Interviewer: The target is a putative transcriptional regulator from Synechococcus, with this sequence: MKLDDLVTFKMLRQKVGISQERLGELLGVTRQTVSEWENGKSMPTLNPVEMQRLCQILNCTLPELVEALENIKRIHRQ

The starting nanobody, numbered sequentially along its chain, is: QVQLVEYGGGSVQAGGYLRLSCVASGSISNINLMGWYRQAPGKERELVASIVGDIPLNYADSVKGRFTISRDNAKNTVYLQMNSLKPEDTAVYYCAAREKGPYGPRYWGQGTQVTVSS

The predicted pose of the binder on its target:
């Protein structure tokens, strides 16, 4: 798998067309927290209900979300 | 295949209102994200409003406070309530849907004309 083909958390957010601020509003977190998730500085530590809601908002499954978050780590090791 | 049909377009005076509806049919079990786009002559198609499940995701800044997106899952229908219409809202309005997943295909309706006279 090439690094260019990796789907990231940021790409999931951009594909549904919402800003970091709007995503934060929907989840009850700050825009900065969303930015840190996208940059790999932190991992979402949401309870199961909140995690299901995040997947719904990003229009993806939980495995897809997990892969997208893990892909940031792979890209940033470069 | 997924089919989207828009209803409710037409002509109104500025300050008026319209309600658009979009009925989805076909293989819709994986359809979660839906929305409305519009395209005025000579302009790019722009997002107006989007909804995932029953959660409104986004509104264009130009329509915030005036337009409301909603969904009736029992009827597989998404609505756009358009209040306080302005001539700048004149466009063809398209319903759109996307399958779940990072690579899910997007579907478009045929569009419905909305014309707002001053």
């Amino acid at each position: 798998m090439k690094l260019d083909d990796l789907v990231t958390f940021k790409m999931l957010r951009q594909k549904v067309g919402i800003s970091q601020e709007r995503l934060g509003e929907l989840l009850g977190v700050t825009r900065q927290t969303v930015s840190e998730w996208e940059n790999g500085k932190s991992m979402p530590t949401l309870n199961p209900v909140e995690m299901q809601r995040l997947c719904q908002i990003l229009n993806c499954t939980l495995p897809e979300l997990v892969e997208a978050l893990e892909n940031i780590k792979r890209i940033h090791r470069q | 295949q997924v089919q989207l049909v828009e209803y409710g377009g037409g002509s109104v005076q500025a300050g008026g209102y319209l309600r658009l509806s979009c009925v989805a049919s076909g293989s819709i079990s994986n359809i979660n994200l839906m929305g409305w786009y519009r395209q005025a002559p000579g302009k790019e198609r722009e997002l107006v409003a989007s909804i995932v499940g029953d959660i409104p995701l986004n509104y264009a800044d130009s329509v915030k406070g005036r337009f409301t997106i909603s969904r009736d899952n029992a009827k597989n229908t998404v609505y756009l309530q358009m209040n306080s219409l302005k001539p700048e809202d004149t466009a063809v309005y398209y319903c759109a849907a996307r399958e779940k997943g990072p690579y899910g295909p997007r579907y478009w309706g045929q569009g419905t004309q909305v014309t707002v006279s001053s």

Designer: Every structure and binding outcome here is computed rather than measured.

Interviewer: Binder I55, in CDR2, grazes target L26, R53, Q56 and I57. Would swapping the parent sequence for the I55P mutant improve our hit?

Designer: No, it's a large predicted setback, with no reliable binding pose. Proline restricts the backbone and removes its amide hydrogen, which may distort the loop.

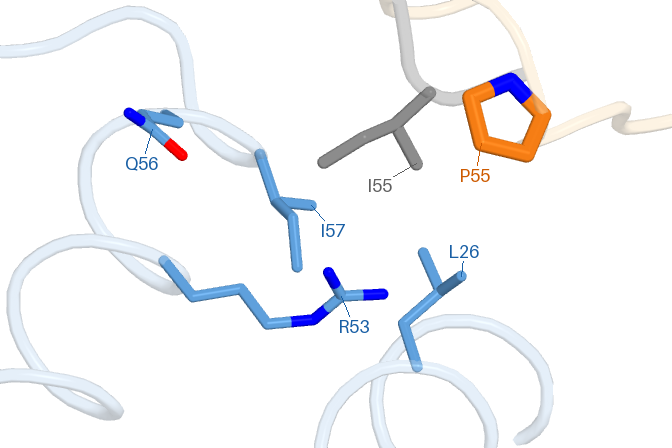
Close-up of I55P, with the old side chain gray, the new one orange, and target L26, R53, Q56 and I57 blue. These views use one predicted model apiece and draw its polar contacts as dashes; the description keeps to bonds found in a majority of the models.

Interviewer: Binder K100, in CDR3, rests against target N59. If we make K100Q, do we lose affinity?

Designer: No, predicted affinity is kept. Glutamine touches target N59 and C60, and binder Y103 gains a hydrogen bond to the backbone of target D5. The charge seems dispensable, but without a gain the parent sequence stays.

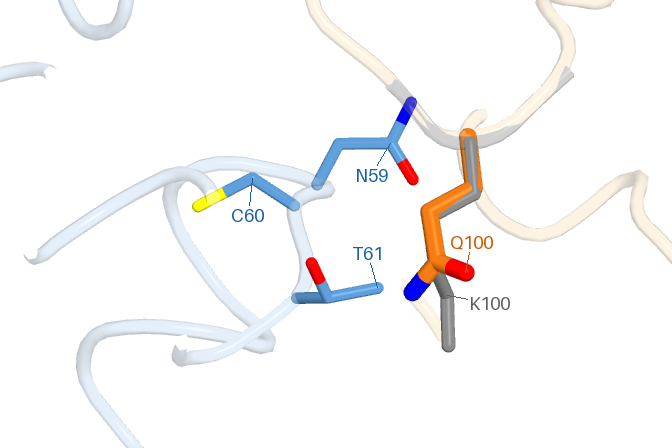
K100Q beside target N59, C60 and T61.

Interviewer: Binder L57 touches target V16 and I18, and its backbone hydrogen-bonds to target R22. Binder N58 touches target I18 and bonds to the backbone of target G17. Any binding benefit from L57R with N58S?

Designer: None. The pair is a predicted liability, and the pose is uncertain. Arginine may suit that nonpolar patch poorly, and serine may be too short to reach target G17, but the effects can't be separated.

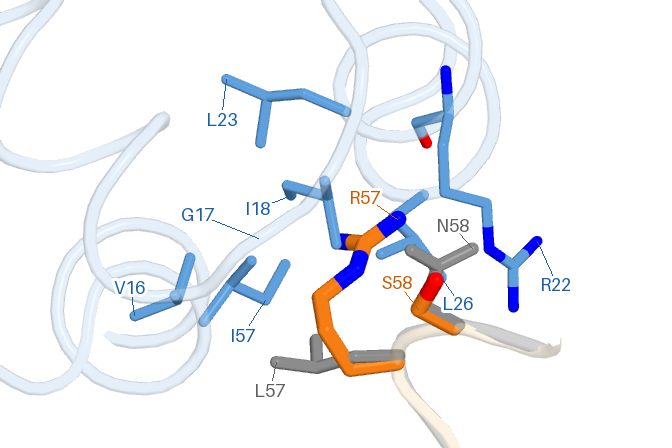
L57R and N58S laid onto the parent's pose, near target V16, G17, I18 and R22.

Interviewer: The backbone of binder P56 hydrogen-bonds to target R22. Would P56F disrupt binding?

Designer: Yes, predicted binding suffers, and no dependable pose emerges. The aromatic ring may be too bulky for this part of CDR2.

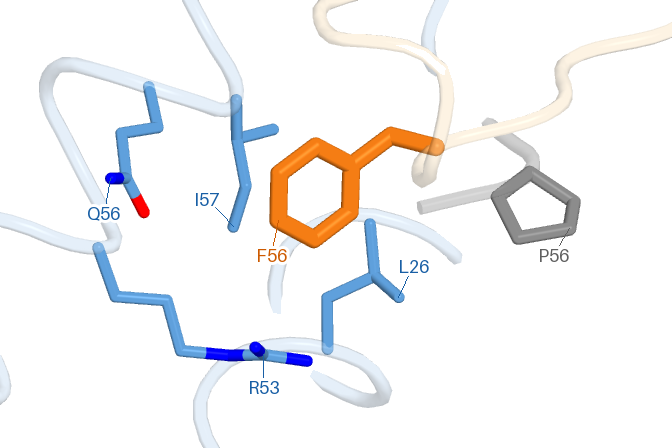
P56F with target L26, R53, Q56 and I57.

Interviewer: Back to binder I55 and its light contact with target L26, R53, Q56 and I57. Is I55W a help, a hindrance, or neither?

Designer: A predicted hindrance. The mutant can't be placed with confidence, perhaps because tryptophan needs more room than these target helices leave.

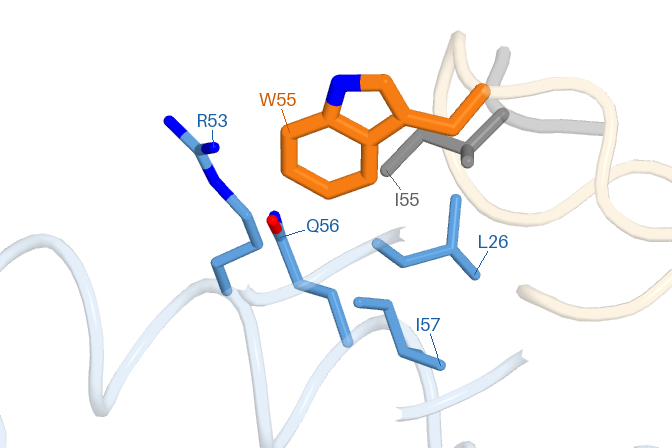
I55W with target L26, R53, Q56 and I57.

Interviewer: Binder V52, in CDR2, sits against target Q56 and I57. Would the V52I mutant improve on the parent sequence?

Designer: No, it's predicted to be a lateral change, so valine stays. Isoleucine keeps both contacts and reaches target N59. However, binder N32 loses its hydrogen bond to that residue, binder L33 loses contact with it, and binder L57 leaves target V16. Gains and losses may cancel.

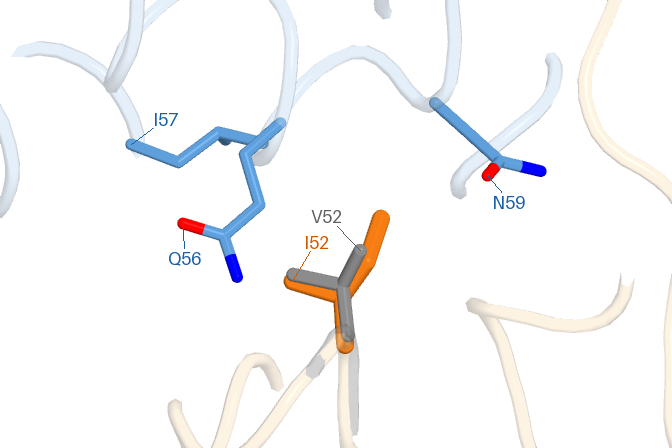
V52I beside target Q56, I57 and N59.

Interviewer: If we make V52N instead, at that same contact with target Q56 and I57, do we lose affinity?

Designer: Yes, predicted affinity falls, with no trustworthy pose. Since valine and isoleucine both serve, this spot probably prefers a nonpolar side chain to an amide that is costly to bury.

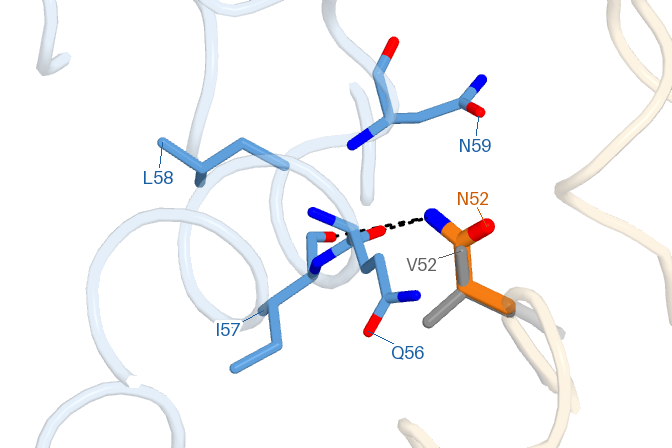
V52N beside target Q56, I57, L58 and N59.

Interviewer: Binder G101, in CDR3, shares a backbone-to-backbone hydrogen bond with target N59. Any benefit from G101F?

Designer: None. It's a modelled liability, and its placement is unresolved. Glycine may allow a close approach or a backbone turn that a large side chain prevents.

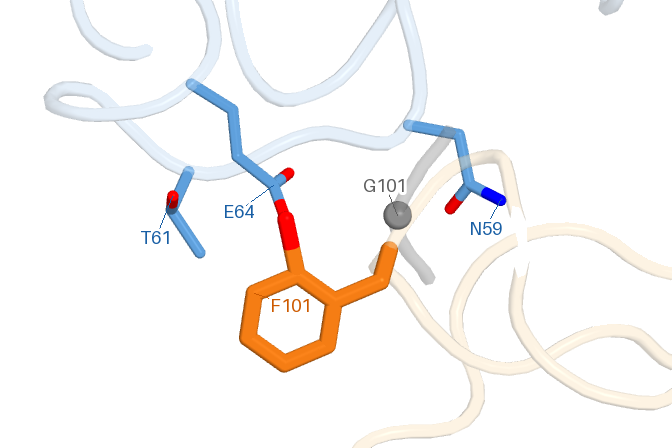
G101F near target N59, T61 and E64.

Interviewer: Binder R98, in CDR3, lies against target K15, and both are positively charged. Would R98L disrupt binding?

Designer: No, it enhances predicted binding and joins the parent sequence. Leucine still touches target K15, and the backbone of binder G104 gains a hydrogen bond to that lysine, though binder L33 loses contact with target N59. The likely explanation is that leucine removes the repulsion while still fitting against the lysine's hydrocarbon stem.

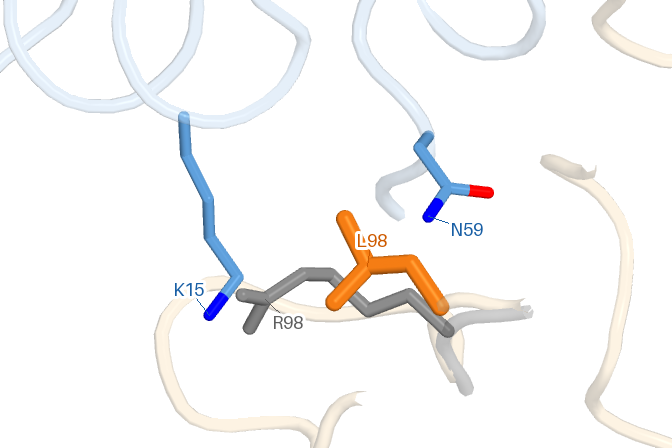
R98L with target K15 and N59.

Interviewer: With L98 in place, binder V52 still meets target Q56 and I57. What's your verdict on V52I here: help, hindrance, or neither?

Designer: Neither, really, in the prediction, and it isn't kept. Again isoleucine reaches target N59 while binder N32 loses its hydrogen bond there, which looks like an even trade.

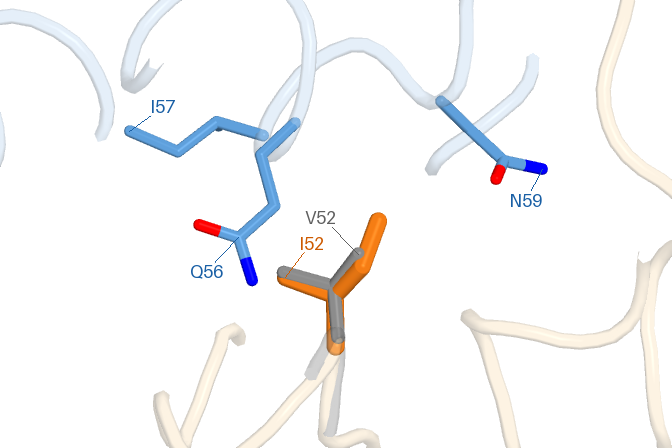
V52I with target Q56, I57 and N59.

Interviewer: Binder I28, in CDR1, has no consistent target contact. Would combining I28T with V52I, at the contact with target Q56 and I57, improve our hit?

Designer: No, the predicted move is sideways, and neither mutation is carried forward. Threonine makes no lasting contact either, and binder I52 repeats the same trade at target N59. Position 28 probably contributes little to the interface.

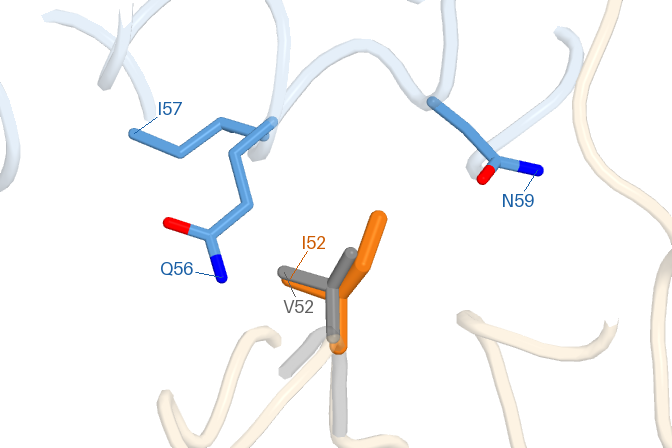
The V52I mutation beside target Q56, I57 and N59.

Interviewer: Binder K100 now touches target N59 and C60. If we make K100R, do we lose affinity?

Designer: No, computed affinity holds, and the parent sequence is unchanged. Arginine touches the same residues. Lysine, glutamine and arginine all have a flexible hydrocarbon stem, which may matter more here than the tip.

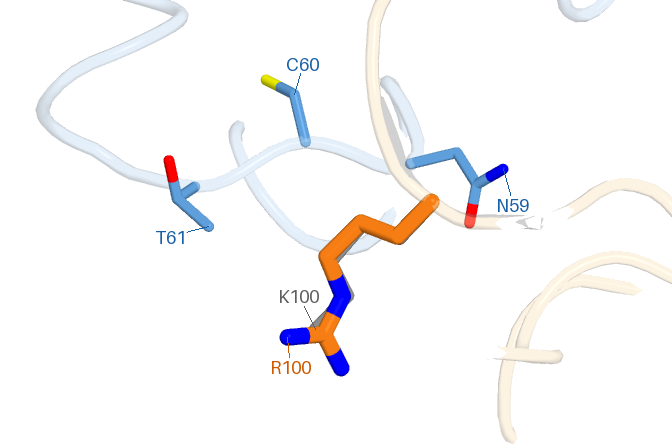
K100R beside target N59, C60 and T61.

Interviewer: Binder G101 still pairs its backbone with that of target N59. Any binding benefit from G101R?

Designer: None. It's a severe predicted liability, without a credible pose. An aromatic residue and a charged one both fare badly here, which suggests a need for glycine's small size or backbone freedom.

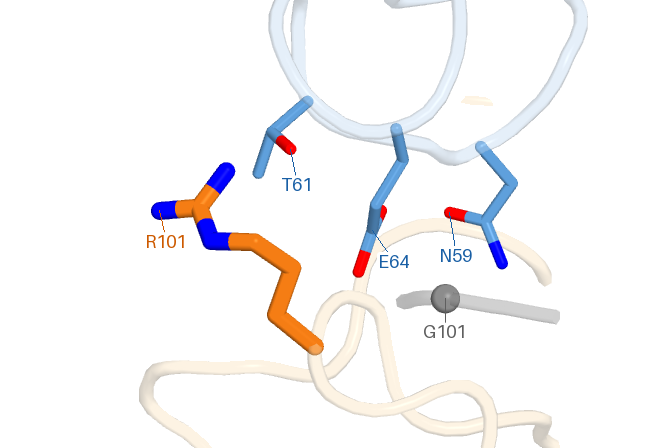
G101R laid onto the parent's pose, near target N59, T61 and E64.

Interviewer: In CDR2, binder G53 just brushes target Q56, while binder L57 touches target I18 and bonds through its backbone to target R22. Would G53P with L57Q disrupt binding?

Designer: Yes, predicted binding is badly disrupted, and the arrangement of the complex is unclear. Proline could bend the loop, and glutamine could weaken the nonpolar contact. Either or both may be responsible.

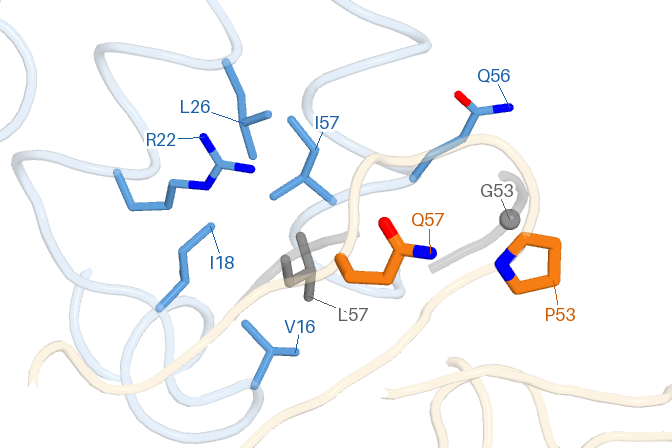
G53P and L57Q with target V16, I18, R22 and Q56.

Interviewer: Take binder L57 alone, with those contacts to target I18 and R22. Does L57T help, hinder, or do neither?

Designer: It hinders predicted binding. Threonine still touches target I18, but the backbone hydrogen bond to target R22 disappears. Leucine's longer, nonpolar side chain may seat the loop so that this bond can form.

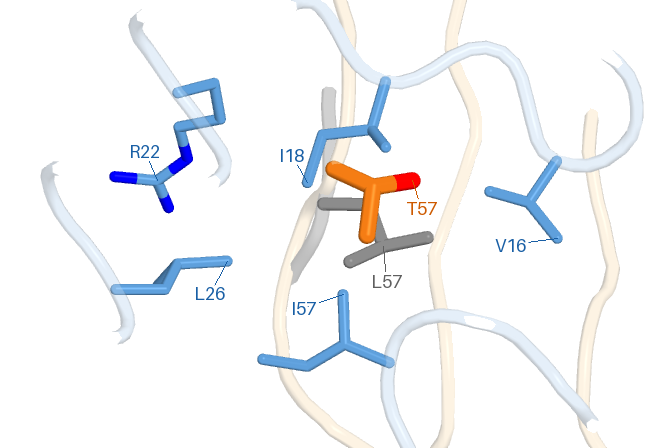
L57T among target V16, I18, R22, L26 and I57.

Interviewer: Binder P105, in CDR3, makes no persistent contact with the target. Would switching to the P105G mutant improve our hit?

Designer: Yes, it's a predicted improvement and becomes the parent sequence. Glycine has no stable contact either. Elsewhere, binder L33 regains target N59 and binder P102 reaches target L12, while binder N32 loses its hydrogen bond to target N59. The effect seems indirect, perhaps from a freer backbone letting CDR3 settle.

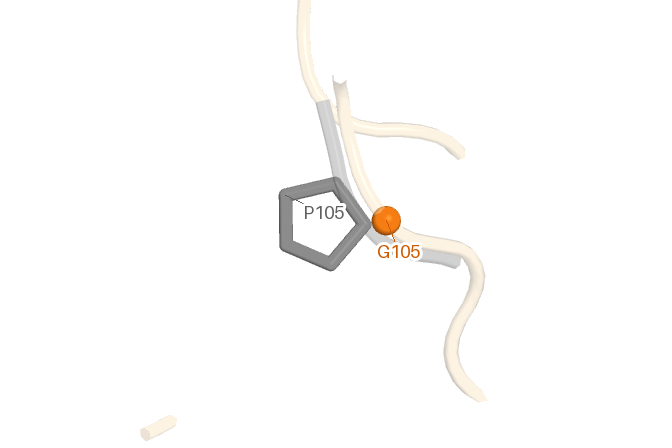
P105G, with no target residue close enough to be drawn.

Interviewer: Binder I55 still skims target L26, R53, Q56 and I57, and binder L57 still engages target I18 and R22. If we make I55V with L57F, do we lose affinity?

Designer: Yes, predicted affinity falls sharply, and no convincing pose remains. Valine may underfill one site or phenylalanine may crowd the other, but this mutant can't tell us which.

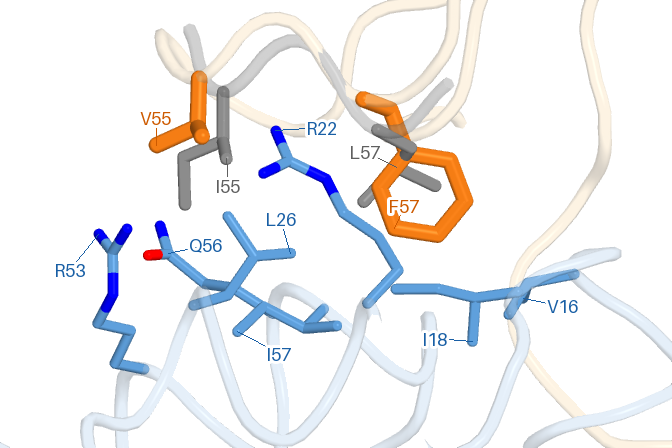
I55V and L57F with target I18, R22, L26, R53, Q56 and I57.

Interviewer: Binder P56 has its backbone hydrogen bond to target R22, and binder K100 rests on target N59 and C60. Any benefit from P56I with K100Q?

Designer: Yes, a predicted benefit, and both mutations are kept. Each position retains its contacts. Binder I55 now sits firmly against target I57, binder L98 reaches target V16, and binder R106 hydrogen-bonds to the backbone of target K15, while binder P102 leaves target L12.

Isoleucine may let CDR2 adjust without the bulk of phenylalanine. K100Q alone is neutral in the starting sequence, which points toward P56I, but neither is isolated in this background, so the credit belongs to the pair.

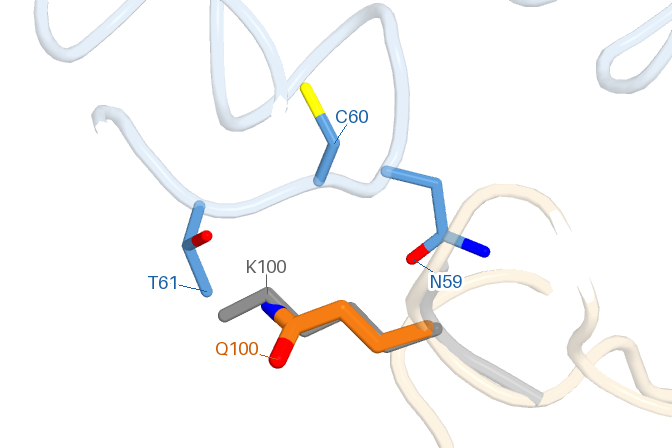
The K100Q mutation beside target N59, C60 and T61.

Interviewer: Which design comes out best overall?

Designer: The one carrying P56I, R98L, K100Q and P105G. It is predicted to bind far better than the start, and its interface is modelled with confidence. Its sequence is: QVQLVEYGGGSVQAGGYLRLSCVASGSISNINLMGWYRQAPGKERELVASIVGDIILNYADSVKGRFTISRDNAKNTVYLQMNSLKPEDTAVYYCAALEQGPYGGRYWGQGTQVTVSS

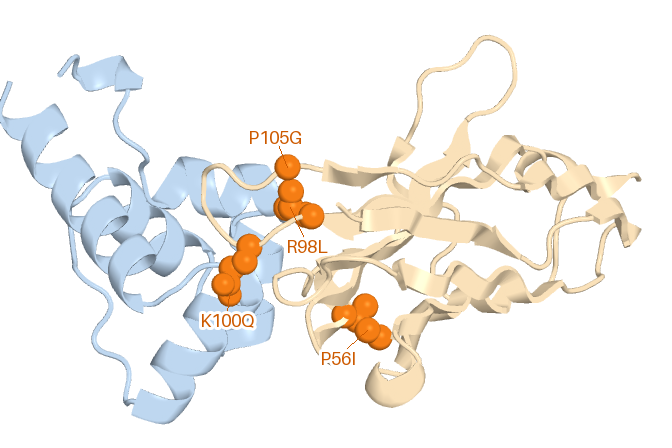
The whole final complex, with the target pale blue, the binder pale orange, and side chains that differ from the start as orange spheres.

Interviewer: What does this target want from a binder?

Designer: The predictions favor medium-sized aliphatic side chains in CDR2. That means valine or isoleucine at binder position 52 against target Q56, isoleucine at 55 against target L26, R53, Q56 and I57, and leucine at 57 against target I18 and I57. Binder position 56 accepts proline or isoleucine, and its backbone joins that of binder L57 in bonding to target R22. Binder N58 bonds to the backbone of target G17, while binder L33, from CDR1, covers target V16 and N59.

In CDR3, they favor leucine over arginine at 98, beside target K15 and V16. Binder positions 98, 99 and 101 make backbone hydrogen bonds to target N59, with glycine preferred at 101, whereas 100 accepts lysine, glutamine or arginine. Binder P102 and Y103 lie against target V7, binder G104 and R106 bond to target K15, and glycine is favored over proline at 105.

They argue against a positive charge at binder position 98, large side chains at 101, asparagine at 52, proline at 55, aromatic rings at 55 or 56, and a polar replacement for leucine at 57.